# Building a binder for the SlyX homolog helix

Long helices make awkward targets. This one shows a narrow stripe of leucine, isoleucine and methionine, hemmed in by glutamines, acids and arginines. A binder has to cover the greasy stripe without burying charges that have no partner, and it has to match the charged rims on either side.

The target is a SlyX homolog from Gammaproteobacteria, and the binder is a 78-residue minibinder built from four helices. Every structure here is a computed model, and every verdict on binding comes from how a prediction model judged the interface; nothing was measured.

Target sequence: MPVAEPTLAELEVRIAYQDDTIEQLSTQIYRQSQMLDRLGERCRQLEQQIEQLRETKSDAPVDDAPPPHY

Starting binder: MSEEERSERELRREYPELAREVEELARNILPTPEIRRKARVARAIVRRLIRRARDSGSDDLAALFEVLAEALERIIYA

Structure prediction before any mutation:
């Protein structure tokens, strides 16, 4: 029996190990997917901040005229 | 110092750390179609940021965004 014939018990151990590996990989994929969601949200927030700064600059500030009066 | 100058300075400080985090993620990524799709969305946003930074004359900020885009490409094409 030592030569290359897996018993039912040996196959069950292999399946259990593969199931555990699949669970670990599924958790890793979920975590990495969440990290990418947060990255995308952060990039959108940065884009909005830059757009707000541009809109503020394109509105010429009337009350912010240079002070030197001689 | 204006709010715009303070915000831009914070962006320049945060972006090298963000690119480093994405590079670390890319080294251990399991690149499913969903993960690649999300990385493509983020890259599209970063590409818009690059264009806007160059249009406003902030070439060093654009270079930081380019590093982030390259890190995202490693995920997309992994």
């Amino acid at each position: 029996m030592p030569v290359a014939e897996p018993t039912l018990a040996e196959l069950e151990v292999r399946i259990a190990y593969q199931d555990d590996t699949i669970e670990q990989l599924s958790t890793q994929i979920y975590r990495q997917s969440q990290m990418l969601d947060r990255l995308g949200e952060r990039c959108r927030q940065l884009e909005q901040q830059i757009e707000q700064l541009r809109e503020t600059k394109s509105d010429a500030p009337v009350d912010d005229a240079p002070p030197p009066h001689y | 110092m204006s709010e715009e100058e303070r915000s831009e300075r914070e962006l320049r400080r945060e972006y090298p750390e963000l690119a480093r985090e994405v590079e670390e993620l890319a080294r251990n990524i399991l690149p499913t179609p969903e993960i690649r799709r999300k990385a493509r969305v983020a890259r599209a946003i970063v590409r818009r940021l690059i264009r806007r930074a160059r249009d406003s004359g902030s070439d060093d900020l654009a270079a930081l965004f380019e590093v982030l885009a390259e890190a995202l490409e490693r995920i997309i094409y992994a």

In the starting model, binder residues L18, V22 and L72 rested on target L39, while L25 covered Q32, M35 and L36. The loop after helix 2 followed the target's L25, Q28, I29 and Q32. On helix 3, K38 paired with target D37, R48 with E47, and R52 with E51. Each variant below is compared with the parent, the best design up to that point.

## I29P/L49I/R52L

This variant changed the loop at position 29 and two helix 3 positions, 49 and 52. Its predicted affinity was higher than the starting design's, so it became the parent.

R52 had a salt bridge with target E51 but also sat close to R54, a like charge. L52 instead lay against I50 and R54. I49 touched C43 and E47, where L49 had touched L46 and E47, and P29 kept only a slight contact with Q32. Relief from the repulsion near R54 may have helped, but the three replacements came together and none can be credited alone.

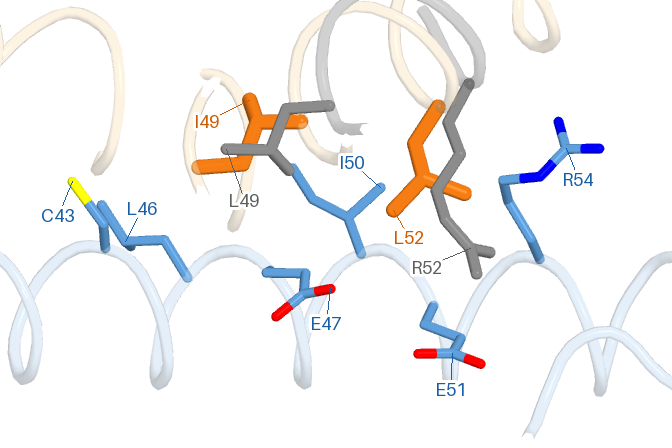
Close-up of R52L and L49I near target residues C43, L46, E47, I50, E51 and R54, with the old side chains in gray, the new ones in orange and the target's residues in blue. Each close-up shows one of several predicted models, with close polar atoms joined by dashes; the text counts only contacts that most of the models share.

## I35V

Here a single replacement trimmed a side chain at the start of helix 3. Predicted affinity was lower, and the parent stayed as it was.

I35 had nestled against target Q32, S33 and L36. V35 made only light contact with Q32 and L36 and none with S33. Both side chains are apolar, so the likely problem is size: valine is one carbon shorter and appears to underfill the site.

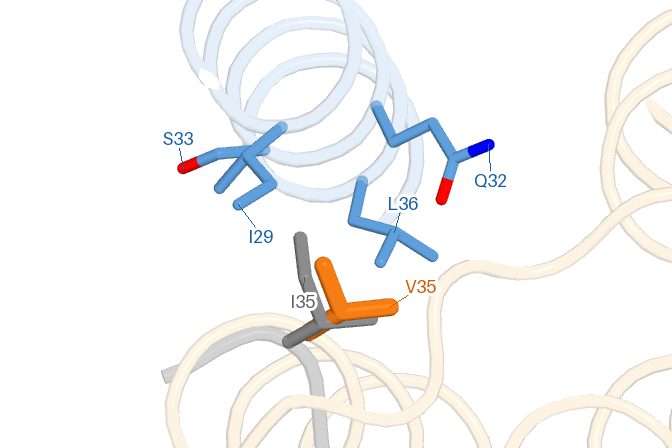
Close-up of I35V beside target residues I29, Q32, S33 and L36.

## L18E/T32P/R48E

This variant touched helix 2, the loop and helix 3 at once. It fared far worse than the parent in predicted affinity and was dropped.

In the parent, L18 lay on target L39 and R42, T32 on I29, and R48 bridged E47 and E51. The model could not place the new variant with confidence, so its contacts cannot be read. R48E is a plausible contributor, since it sets a negative charge opposite two target acids, but the other two replacements may share the blame.

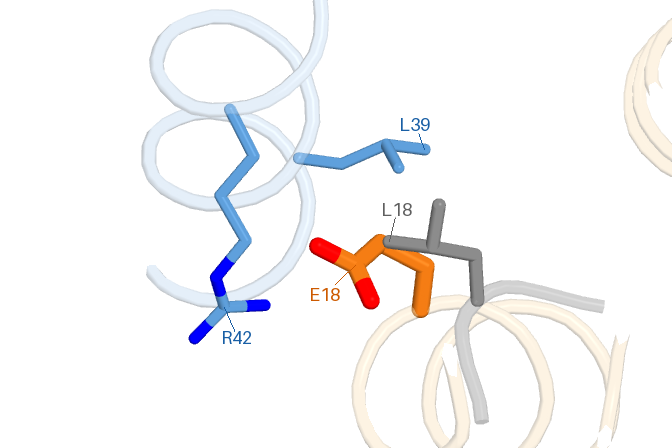
Close-up of L18E beside target residues L39 and R42.

## L30Q

Position 30 sits in the loop, and this variant swapped its leucine for glutamine. Predicted affinity was about the same, so the parent was kept.

L30 had covered target Q28, I29 and Q32, with a backbone hydrogen bond to Q32. Q30 preserved all of that and added a hydrogen bond to Q28. Glutamine is long enough to keep the coverage, and its polar end suits a glutamine neighbor, which may offset the loss of a fully greasy side chain.

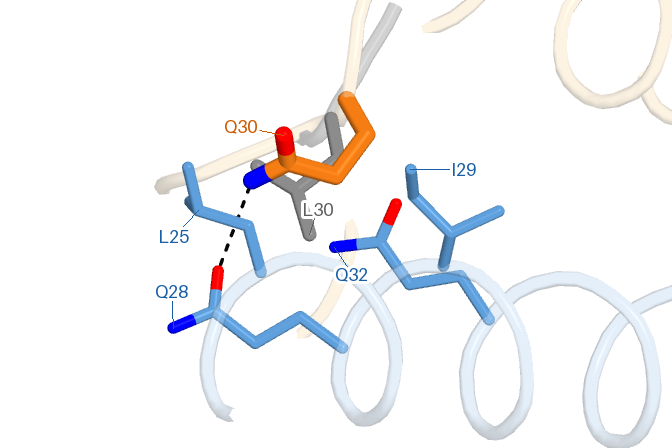
Close-up of L30Q beside target residues L25, Q28, I29 and Q32.

## L30P

The same loop position was tested again, now with proline. Predicted affinity was far lower, and the parent remained in place.

This time the model lost its confident placement of the binder altogether. Because the replacement stood alone, the change can be pinned on it. Proline is rigid and restricts the backbone, which probably disturbs a loop that relies on its backbone as well as its side chain. Proline at neighboring position 29 had been accepted, so the objection seems specific to position 30.

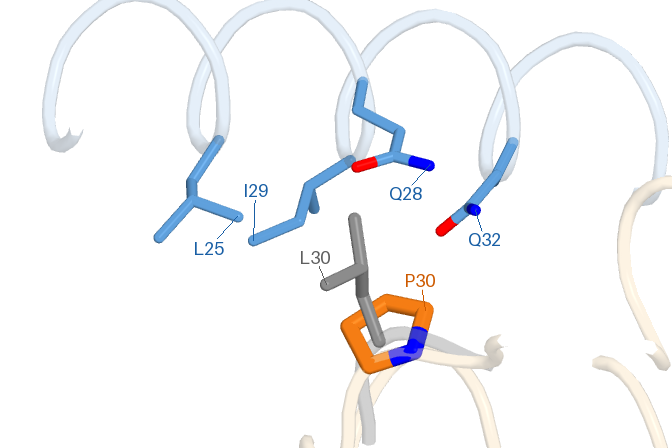
Close-up of L30P beside target residues L25, Q28, I29 and Q32.

## E4Q/L11F/N28L

Two replacements fell in helix 1 and one in the loop. Together they gave a lower predicted affinity, and the parent was not changed.

E4 had rested on target L53 and paired with K57; Q4 made no lasting contact. L11 had touched L46, and F11 lost that too. N28's backbone hydrogen bond to Q32 gave way to side-chain contact from L28, while L30 let go of Q28 and I29. Y15 and F65 gained contact with L46, and E24 with M35, evidently not enough to compensate. Neutral glutamine cannot form a salt bridge with K57, which may be part of the cost, though the three effects cannot be separated.

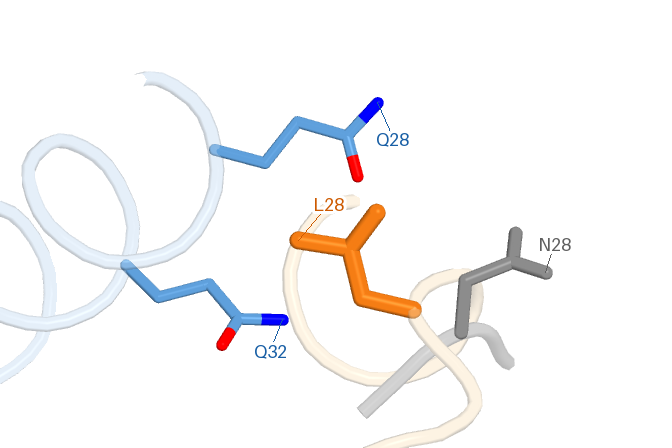
Close-up of N28L beside target residues Q28 and Q32.

## E21T/L25I/L30V

This variant altered two helix 2 positions and returned to the loop at 30. The result was a much lower predicted affinity, and the parent carried on.

E21 had touched target M35 and paired with R38, L25 had covered Q32, M35 and L36, and L30 had held its usual place over Q28, I29 and Q32. With all three changed, the model had no firm placement to offer. Isoleucine and valine are as greasy as leucine but branch differently, so shape may matter here as much as polarity. The bundle does not show which replacement did the damage.

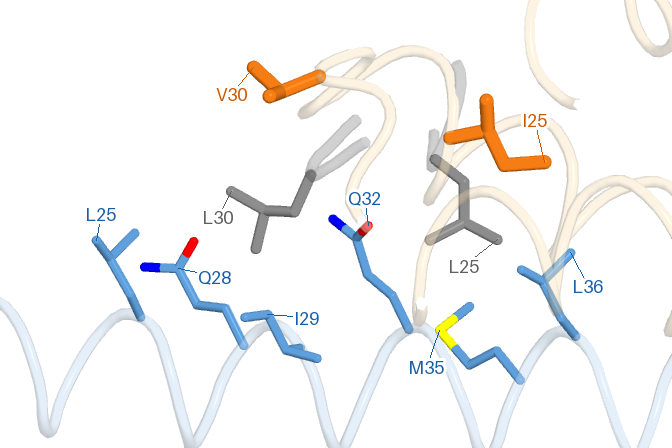
Close-up of L30V and L25I, laid onto the earlier design's pose, beside target residues L25, Q28, I29, Q32, M35 and L36.

## L64A

Position 64 lies on helix 4, facing away from the target. Replacing its leucine with alanine gave a higher predicted affinity, and the variant became the new parent.

Neither side chain touched the target. Elsewhere, E10 gained a hydrogen bond to target Q49, and F65, next door, came to rest on L46. Those gains fit the result, but the contacts do not explain how a smaller residue at 64 brought them about.

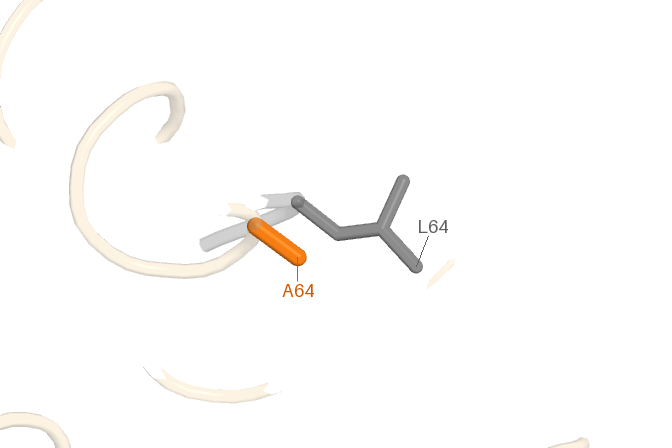
Close-up of L64A on helix 4, with no target residue close enough to be drawn.

## L18D/R48K/F65Y

An acid at 18, a lysine at 48 and a tyrosine at 65 made up this variant. Its predicted affinity fell below the parent's, which was retained.

D18 still touched target L39 and formed a salt bridge with R42. K48 kept R48's contact and salt bridge with E47. Y65, however, only skimmed L46, where F65 had rested firmly; the E10 bond to Q49 and I45's contact with E47 also vanished. Tyrosine's added hydroxyl may be a poor match for greasy L46, although L18D cannot be cleared of blame.

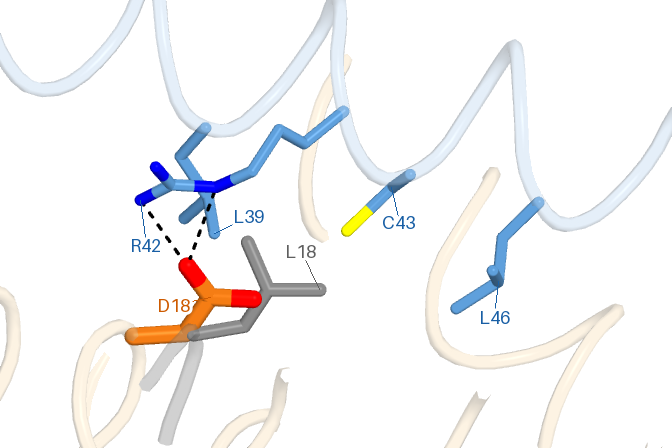
Close-up of L18D beside target residues L39, R42, C43 and L46.

## L11I/N28D/A39G

These replacements were modest in size and spread over helix 1, the loop and helix 3. Predicted affinity came out about level, so the parent stood.

I11 kept L11's contacts with target L46 and I50, and D28 kept the backbone hydrogen bond to Q32. G39 touched L36 more lightly than A39 had. R48 gained a salt bridge with E51 and L52 a contact there, while E10 lost its bond to Q49. Similar side chains largely preserved the interface, which probably explains the small net effect.

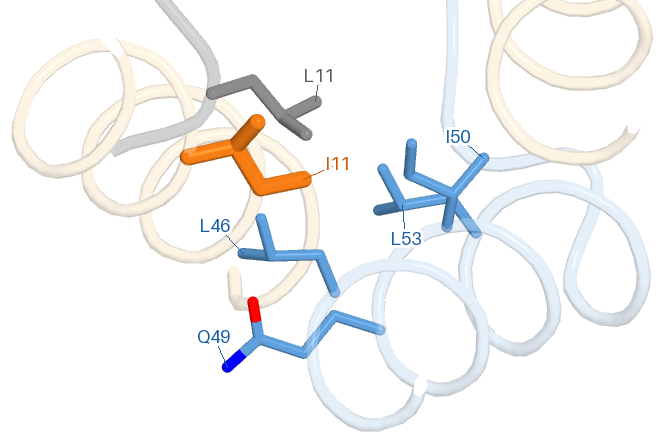
Close-up of L11I beside target residues L46, Q49, I50 and L53.

## E4F/V22P/L72K

Helices 1, 2 and 4 each took one replacement. The variant was far worse in predicted affinity, leaving the parent untouched.

E4 had rested on target L53 and V22 on L39, while L72 lay at the edge of L36 and L39. None of the new contacts can be read, because the model had no confident placement for the binder. Proline tends to break helices, and V22 sits inside one, so V22P is a reasonable suspect, but only a suspect.

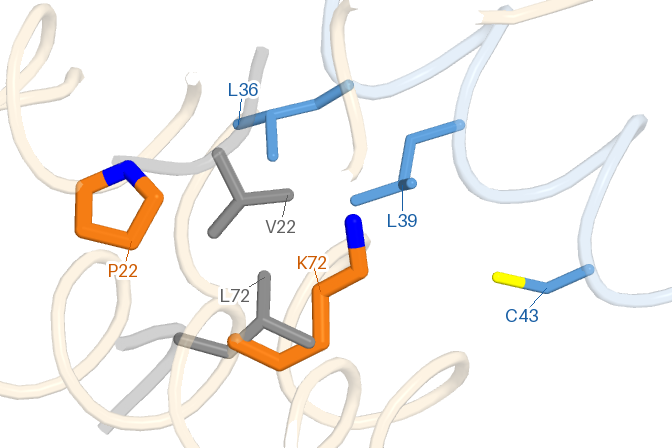
Close-up of L72K and V22P, laid onto the earlier design's pose, beside target residues L36, L39 and C43.

## L30S

Serine was the next residue placed at loop position 30. On its own, it lowered predicted affinity, and the parent was kept.

S30 held the backbone hydrogen bond to target Q32 and added one from its side chain. What it lost was L30's coverage of Q28, I29 and Q32. E10's bond to Q49 and F65's contact with L46 disappeared as well. Compared with glutamine, which held its own here, serine is polar but short, suggesting that reach matters at this position.

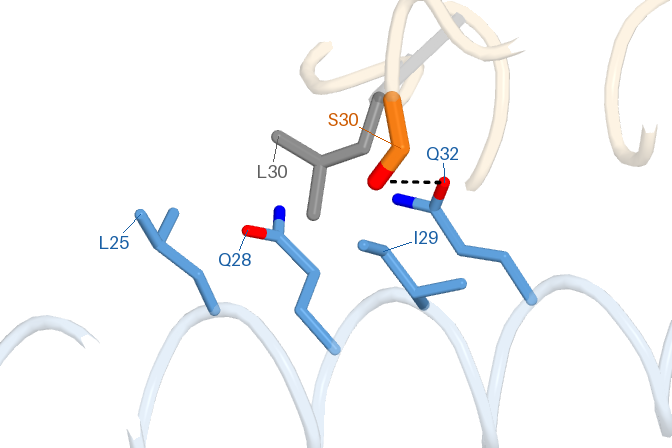
Close-up of L30S beside target residues L25, Q28, I29 and Q32.

## D55W

Toward the end of helix 3, an aspartate gave way to tryptophan. The predicted affinity hardly moved, and the parent was not replaced.

D55 had only brushed target R54, whereas W55 lay squarely against it. In exchange, L52 lost its own contact with R54, and E10 its bond to Q49. The large aromatic ring seems to have taken over a contact rather than added one.

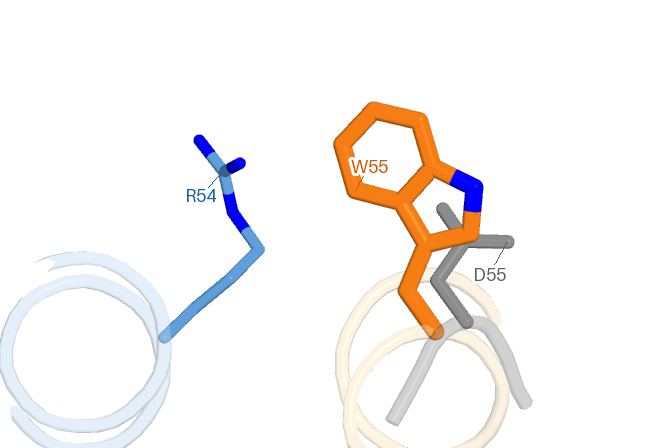
Close-up of D55W beside target residue R54.

## P29H/K38T/R48Y

One loop position and two positively charged helix 3 positions changed here. Predicted affinity dropped a long way, and the parent remained.

K38 had paired with target D37, bonded to S33 and lain along L36, while R48 had paired with E47. P29 had made only slight contact with Q32. The model gave no trustworthy placement for the variant. Losing two positive charges that face target acids is a likely reason, though histidine at 29 was part of the same bundle.

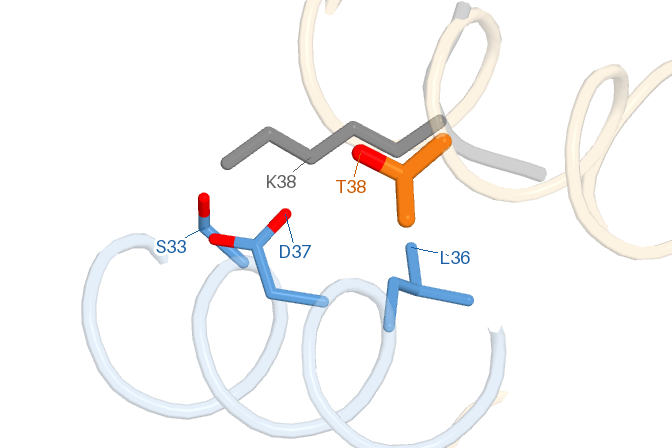
Close-up of K38T, laid onto the earlier design's pose, beside target residues S33, L36 and D37.

## E14L

This variant put a leucine in place of a helix 1 glutamate. Predicted affinity was lower, and the parent held its place.

E14 had lightly touched target R42 and L46. L14 settled fully on L46, but F65 lost its contact with that same residue. The greasy coverage was therefore moved rather than extended, and a negative charge near R42 was given up, which may account for the drop.

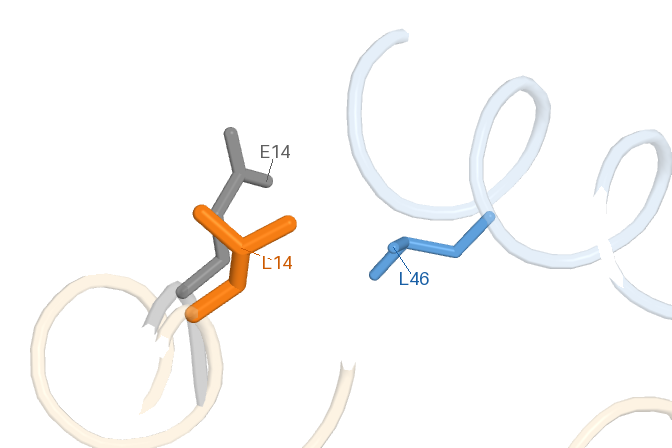
Close-up of E14L beside target residue L46, with the old binder laid onto the new pose.

## E21T/A42V/E73D

Helices 2, 3 and 4 each received one replacement. Predicted affinity was higher, and this variant became the parent.

E21 had paired with target R42; T21 instead rested on L39. V42 also settled on L39, which A42 had only grazed. Position 73 touched nothing in either form. Three contacts went missing: E10 to Q49, L30's backbone bond to Q32, and F65 to L46. Greater apolar coverage of L39 may have outweighed them, though the replacements were not tested apart. E21T had also been in an earlier variant that failed badly, so it is evidently not ruinous in every setting.

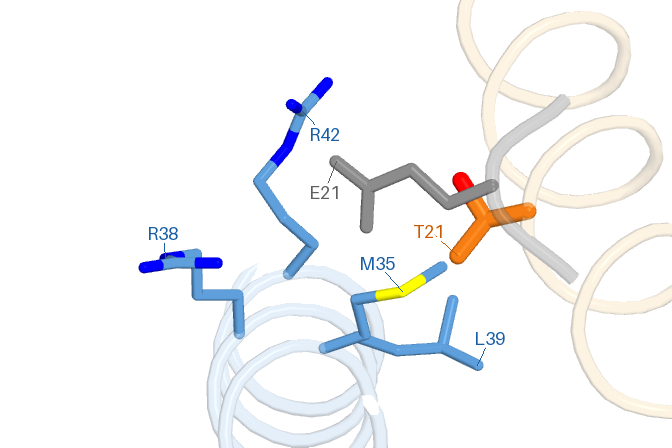
Close-up of E21T beside target residues M35, R38, L39 and R42.

## A26L

Position 26 is on helix 2, away from the target. Leucine there raised predicted affinity over the parent's, and the variant was carried forward.

Neither A26 nor L26 touched the target. Around them, Y15 gained contact with L46, T21 with M35, and K38 with S33, while L11 lost I50 and E14 lost both R42 and L46. The contacts offer no clear reason for the gain.

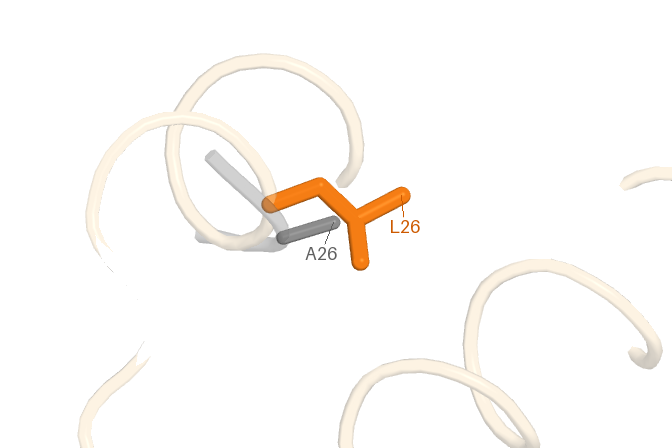
Close-up of A26L on helix 2, with no target residue close enough to be drawn.

## The final design

That last variant was the best overall, with a predicted affinity far higher than the starting design's. It carries I29P, L49I, R52L, L64A, E21T, A42V, E73D and A26L.

Final binder: MSEEERSERELRREYPELARTVEELLRNPLPTPEIRRKARVVRAIVRRIIRLARDSGSDDLAAAFEVLAEALDRIIYA

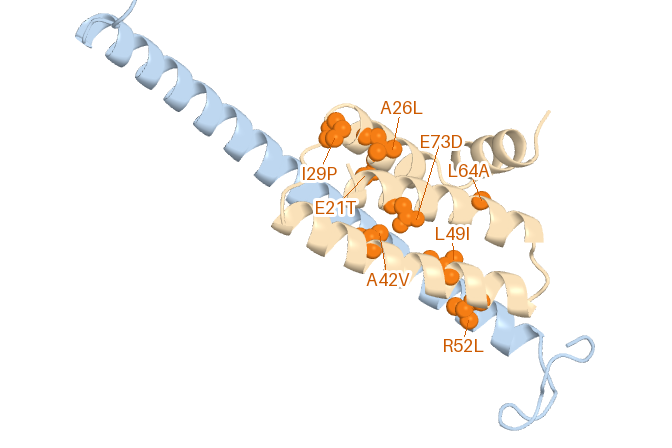
The whole final complex, with the target in pale blue, the binder in pale orange and the side chains that differ from the start shown as orange spheres.

## What this target wants from a binder

The predictions favor a greasy face against the target's central stripe. L18, L25 and I35 cover L39, M35 and L36, helped by A39, T21 and V42. Position 35 wants the full size of isoleucine, since valine alone cost predicted affinity. Leucine at 18 and 25 looks worth keeping, although replacements there were tested only in bundles.

Loop position 30 needs a side chain with reach. Leucine and glutamine did about equally well, serine was worse and proline much worse. Nearby, N28 holds target Q32 through its backbone, and aspartate kept that bond.

The rims call for matched charge. K38 faces D37 and R48 faces E47, so positive side chains fit there. Lysine at 48 preserved the pairing; variants that lost or reversed these charges did badly, always with other changes alongside. Near R54, replacing arginine with leucine was part of an improvement.

Phenylalanine at 65 suits L46 better than tyrosine appears to. Proline within helix 2 looks risky, though it was never tested alone. Finally, L64A and A26L raised predicted affinity without touching the target, so positions behind the interface deserve attention too.